# Mutating a minibinder against a bacterial periplasmic heavy metal sensor

The target is a bacterial periplasmic heavy metal sensor.

Target sequence: MCQAHMTWWGPGWQYGYGTQAGCGPGSEDYWAGGAFGVRRPLRFLAFKLGLDERQVAELAQILNELKTERAQAAVDHRRTVAGFADALAGDTFDQAKADIAAELRLDSARKLRDAVVRALGRIHALLNLEQRSRLAYLIRTGTLIF

Starting binder: SSPEEDREALLRLKTEFVDKHADDFVAWVSLFMPGSREELLAAIKARAASMSREQLAESFLFSLLFFGDDDDVDEETDRVFERLFQ

Computed backbone of the complex, before any changes:
Amino acid sequence: MCQAHMTWWGPGWQYGYGTQAGCGPGSEDYWAGGAFGVRRPLRFLAFKLGLDERQVAELAQILNELKTERAQAAVDHRRTVAGFADALAGDTFDQAKADIAAELRLDSARKLRDAVVRALGRIHALLNLEQRSRLAYLIRTGTLIF
Amino acid sequence: SSPEEDREALLRLKTEFVDKHADDFVAWVSLFMPGSREELLAAIKARAASMSREQLAESFLFSLLFFGDDDDVDEETDRVFERLFQ
């Protein structure tokens, strides 16, 4: 029987998910090998919220999809800046290029907003009532928004 | 380490993370408030500087989850989190 006690931080560190889950013979190899694609900091959130293995796996997927949307937003930002620069570079102002760049900026912001709201909805569906209350508290303290 | 030393370490770690991922932070915060890149980054750092140790730990944890890459958590971060989230 494994305890949820974790003894070290580093390559061999293991952190149990849920109440009594996560420990077994060679638990370092099981979790350190990244078998479930779990990001390192997700372990701390899982402990704080009391997530089980299924919840952790689903949350990791949600966060990975959000990371993809953030990467696209960064690409769109660079393209927007380049578009405005191109509109200004010639002897005459290129209104069409400026309008395209402006529209890309608005579309990118809308897409990122929609992705965040969708991720929050998926997280809500994933959590139980107690877990939802704990997460809502963390959001209300302003730590998520910055 | 003392609680104040942990707070100072978290503030430094969060600030370094913000600088490394500045584009992600600006893209995110610009959804909520206007400002130049420099103004938004300054606001993010000023907010972090105003946080308690516990708020910084939670803020940095969520920053790592939302904006971090696989290699953004170092041994110092792990040690601080272990003290605070046990």

All structures and binding effects here are model predictions, and experiments might show otherwise.

## Step 1: F62Y+F67Y

F62Y+F67Y, applied to the starting design, yields a binder predicted to be looser. Binder F62 lies among target L45, L135, L138 and L144, while F67 meets target R70 and F146. The variant cannot be placed reliably, so a penalty for burying the added hydroxyls is only an inference. The starting design remains the incumbent.

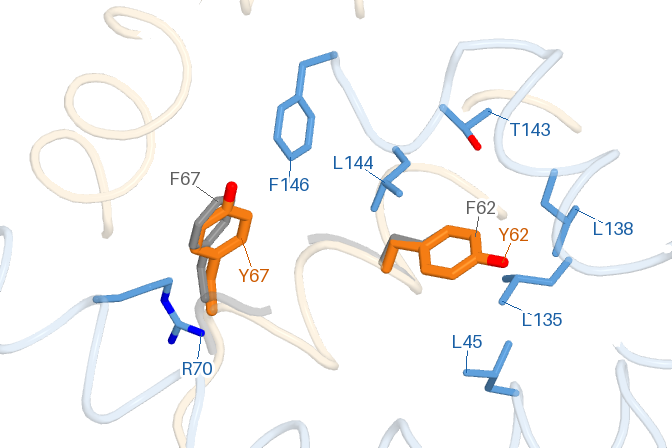
F62Y+F67Y is overlaid on the earlier pose near target L45, R70, L138 and F146, with old side chains gray, new ones orange and target residues blue. Only one of the repeated predictions is pictured each time, with dashes for its possible hydrogen bonds; the text goes by what most predictions agree on, which may be fewer bonds.

## Step 2: A27L+V73F

For the binder carrying A27L+V73F, predicted association is strongly favored over the incumbent. A27 has no stable partner, whereas leucine reaches target A73 and A74. In the binder's loop, V73 touches target P41 and makes a backbone hydrogen bond to R40; phenylalanine instead rests against R40, P41 and F44. Both mutations plausibly bury more nonpolar surface, though their shares cannot be separated. Both are carried forward.

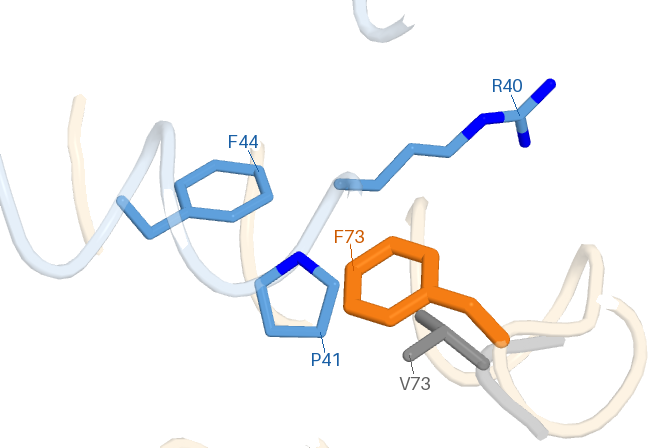
V73F is shown with target R40, P41 and F44.

## Step 3: M51N+F73Y+D78E

Modelled binding by the M51N+F73Y+D78E variant trails that of the incumbent. Of F73's target partners, tyrosine keeps only P41. E78 preserves the salt bridge to target R43, while N51 loses methionine's faint contact with target G142 and T143. The binder shifts, and its L27 leaves target A73 and A74 for L112. Losing the recently gained packing may explain the decline, and the mutations are dropped.

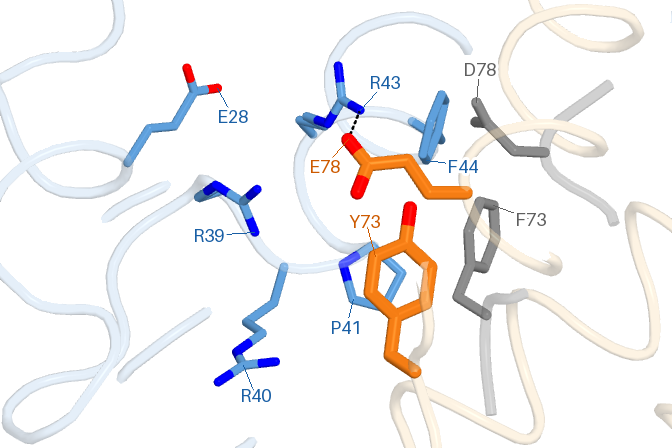
F73Y+D78E is shown with target R40, P41, R43 and F44.

## Step 4: F66W+D69Y

Set against the incumbent, the F66W+D69Y variant is predicted to bind more weakly. W66 retains target L63 and the backbone hydrogen bond to R70, exchanging I145 for L66 and I123. D69 only grazes target R39, whereas tyrosine meets L63 and hydrogen-bonds to N64. However, the binder moves and its F62 loses target L45, suggesting that the bulkier rings disturb neighboring packing. The incumbent stays.

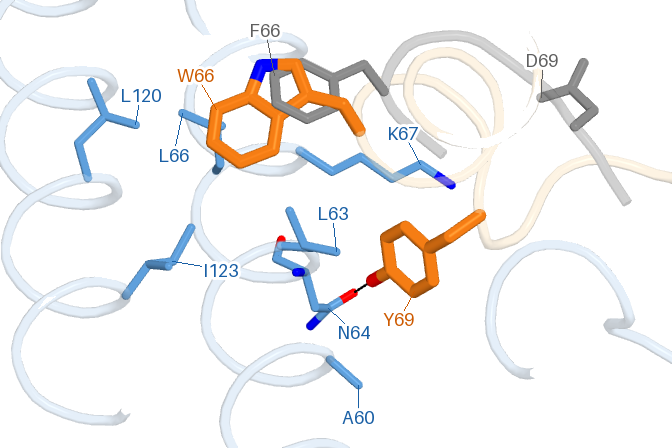
F66W+D69Y is shown with target L63, N64, L66 and I123.

## Step 5: F81I+F85Y

F81I+F85Y is predicted to be detrimental to binding. Position 81 still touches target F44, but Y85 keeps only target F44 and F47, losing K48. Binder E82 also leaves F44. The fourth helix may fit this patch less closely, and neither mutation is kept.

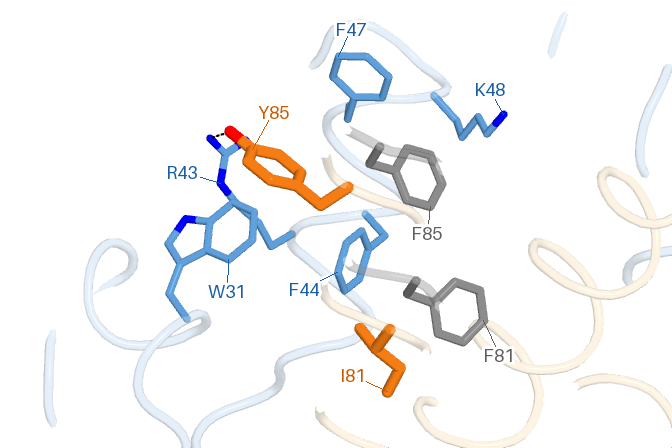
F81I+F85Y is shown with target F44, F47 and K48.

## Step 6: M51L+E82V

M51L+E82V, applied to the incumbent, yields a much looser predicted binder. E82 forms a salt bridge with target R43 and leans on F44; short, uncharged valine hardly reaches either. L51 gives up only marginal contacts, and the binder shifts. The lost charge pair is a plausible cause, though it is not tested alone. Both mutations are discarded.

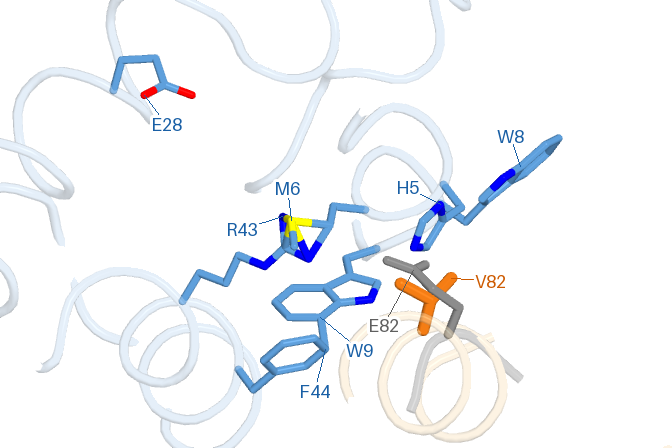
E82V is shown with target R43 and F44.

## Step 7: L27T+L64F

For the binder carrying L27T+L64F, computed association is strongly disfavored. Leucine 27 sits against target A73 and A74, but the smaller, polar threonine merely brushes A73 and L112. F64 adds target R39 to the existing P41 contact, while binder L65 loses P41. Poorer packing at either site could be responsible, and the incumbent stands.

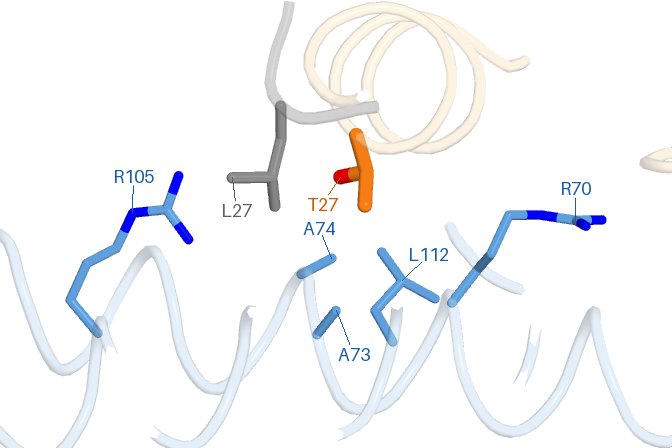
L27T is shown with target A73, A74 and L112.

## Step 8: S63Y+L64I+E82D

Predicted binding by the S63Y+L64I+E82D variant falls short of the incumbent's. Unlike serine, Y63 reaches target F146 and hydrogen-bonds to its backbone. I64 retains target P41, and D82 retains R43 and F44. Elsewhere, binder K14 loses its hydrogen bond to target F146, and binder F85 loses target F47. These mixed changes do not clearly explain the result. None of the mutations is kept.

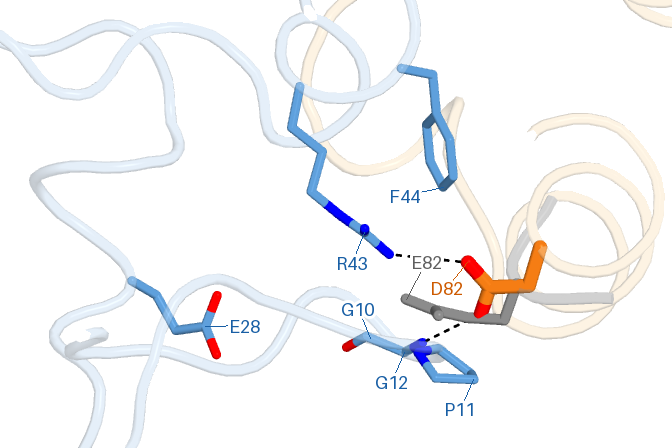
E82D is shown with target R43 and F44.

## Step 9: I44L+F73K+F85Y

Compared with the incumbent, the I44L+F73K+F85Y variant is expected to bind more weakly. Binder L44 engages target F146 more fully than isoleucine does, and Y85 keeps its partners. K73, however, abandons target R40, P41 and F44. Lysine probably suits this site poorly, replacing a flat ring with a positive charge near an arginine. The incumbent is retained.

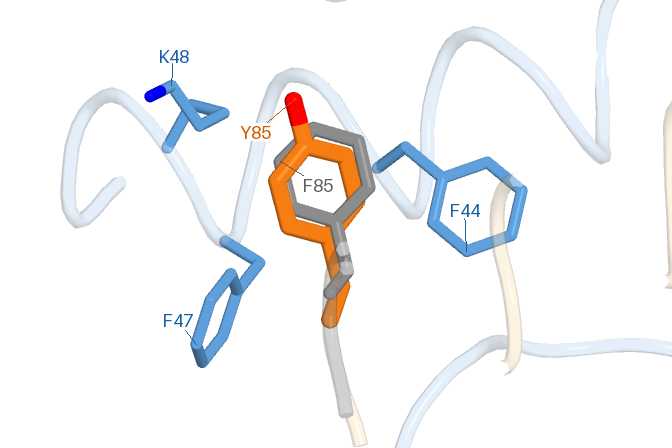
F85Y is shown with target F44, F47 and K48.

## Step 10: S30E+F81V

S30E+F81V is predicted to harm binding. Glutamate loses serine's glancing contact with target R105. F81 lies against target F44, whereas valine only skims R40, and binder E82 loses F44 too. As in step 5, a smaller residue at 81 may support this patch less well. The pair is set aside.

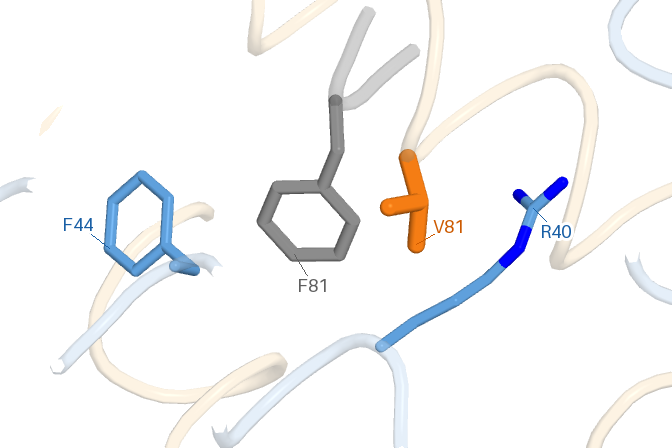
F81V is shown with target R40 and F44.

## Step 11: F66D+D78Y

F66D+D78Y yields a binder predicted to be far looser. In the incumbent, F66 contacts target L63 and I145, and D78 pairs with target R43. The variant has no dependable pose, but placing a charge among nonpolar residues and removing a salt bridge could each be costly. Neither mutation is adopted.

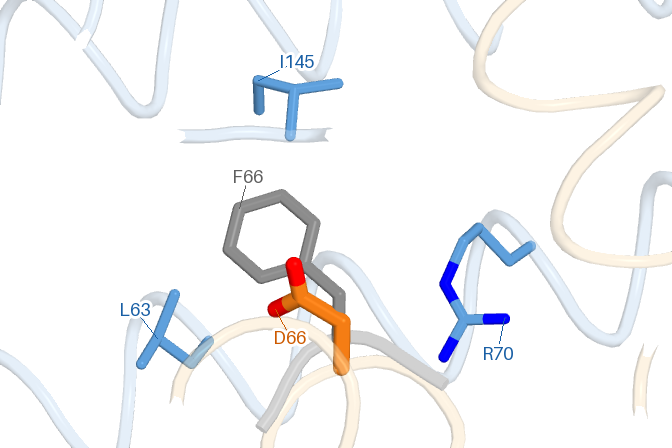
F66D is overlaid on the earlier pose near target L63, R70 and I145.

## Step 12: L61Y+E82D

With L61Y+E82D, modelled association is heavily disfavored relative to the incumbent. L61 fits against target P41 and F44, and E82 pairs with target R43; the new contacts are uncertain. Because D82 keeps that salt bridge in step 8, suspicion falls on crowding by tyrosine, although neither step isolates a mutation. The incumbent holds.

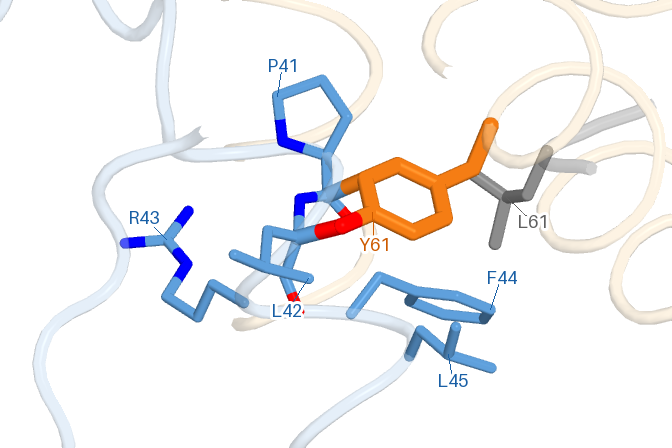
L61Y is shown with target P41, F44 and L45.

## Step 13: F62L+E82A

Computed binding by the F62L+E82A variant trails that of the incumbent. Position 62 trades target L45, L138 and L144 for F146. Alanine at 82 cannot form the salt bridge to target R43 and scarcely reaches F44. Either change could account for the decline, and the pair is dropped.

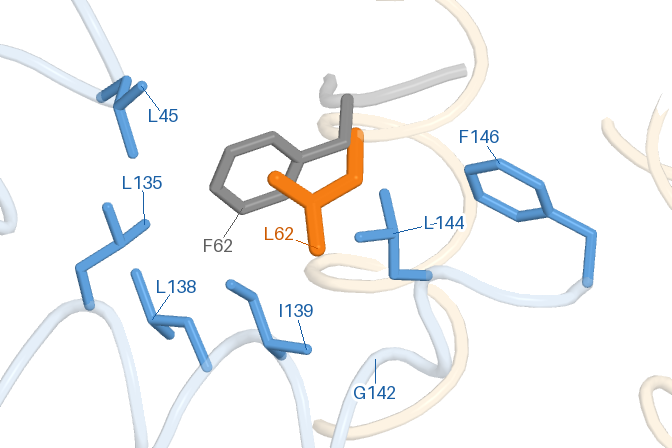
F62L is shown with target L45, L138, L144 and F146.

## Step 14: F62I+D78N+F81K

Against the incumbent, the F62I+D78N+F81K variant is predicted to bind far more weakly. It removes a ring from the target's leucine cluster, neutralizes a partner of target R43, and puts a charge where binder F81 meets target F44. All may contribute, but no trustworthy pose is available to distinguish them. The incumbent is unchanged.

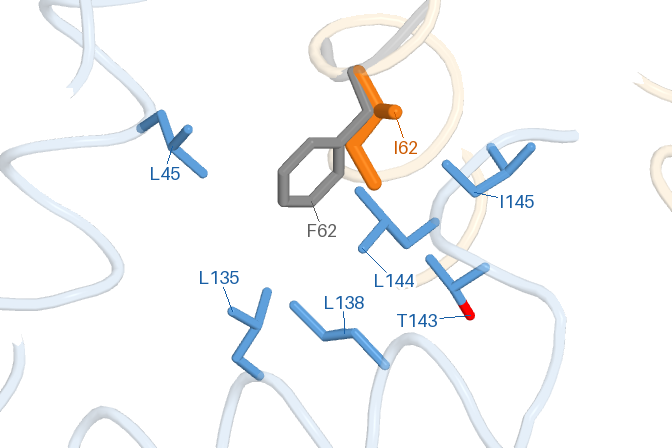
F62I is overlaid on the earlier pose near target L45, L138 and L144.

## Step 15: W28Y+E58V+F62L

W28Y+E58V+F62L is predicted to benefit binding. Y28 settles on target F146 in place of tryptophan's R70, L112, V116 and I145. V58 gives up the salt bridge to target K48 but still touches it, and adds L138 and T143. L62 keeps target L45 and L144 while releasing L138, so valine may cover surface that the smaller leucine vacates. The contrast with step 13 suggests that F62L must be judged alongside its companions. All three mutations enter the incumbent.

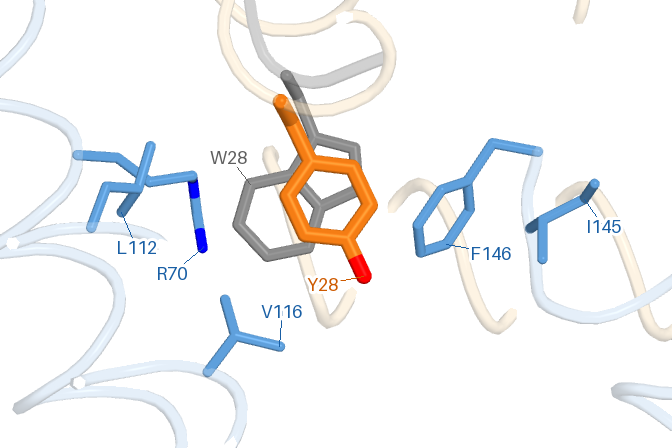
W28Y is shown with target R70, L112, V116, I145 and F146.

## Step 16: M33R+L84V

M33R+L84V, applied to the new incumbent, yields a binder predicted to be tighter. M33 only grazes target I145, and R33, L84 and V84 have no persistent target contact. Binder F67 moves from target F146 to I145, and binder F25 also leaves F146. The contacts do not explain the gain. Both mutations are kept.

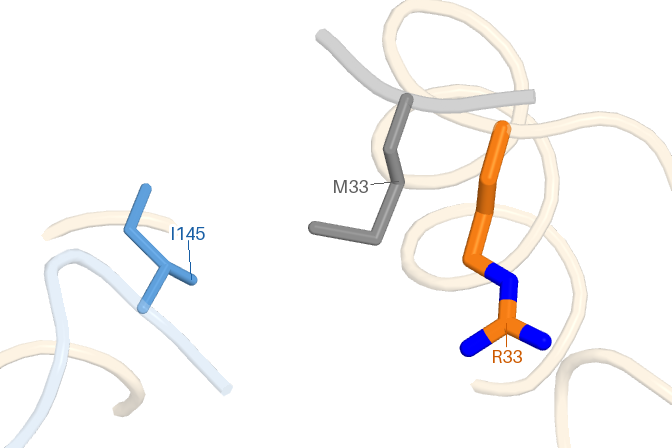
M33R is shown with target I145.

## A27L+W28Y+M33R+E58V+F62L+V73F+L84V

The best design combines steps 2, 15 and 16. It has a confidently modelled interface and is predicted to bind far better than the starting design.

Final binder: SSPEEDREALLRLKTEFVDKHADDFVLYVSLFRPGSREELLAAIKARAASMSREQLAVSFLLSLLFFGDDDDFDEETDRVFERVFQ

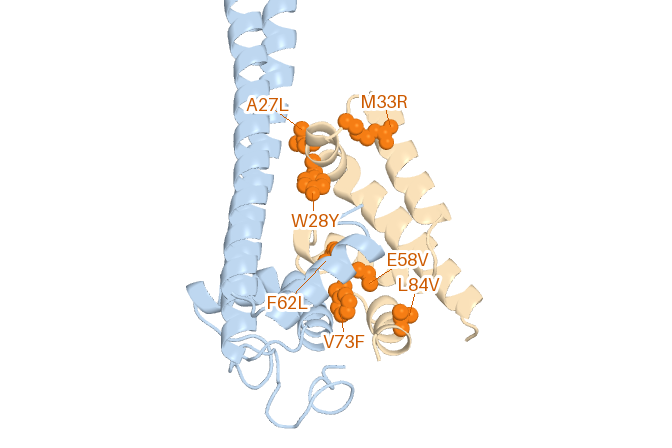
The final complex shows the target in pale blue and the binder in pale orange, with mutated side chains as orange spheres.

## What this target wants from a binder

The predictions favor a hydrophobic third helix. Binder L61, L64 and L65 cover the area around target P41, V58 and L62 meet target L138 and L144, and F66 and F67 lie against target R70 and I145. On the first helix, they favor leucine at 27 near target A74 and an aromatic residue at 28 near target I145 and F146.

Around target F44, the preferred designs carry phenylalanines at 73, 81 and 85, with acidic D78 and E82 near target R43.

The predictions disfavor variants with charges at binder 66, 73 or 81, bulkier rings at 61, 64 or 66, smaller residues at 27 or 81, or no acid at 78 or 82. Because every step combines mutations, these preferences for individual positions remain inferences.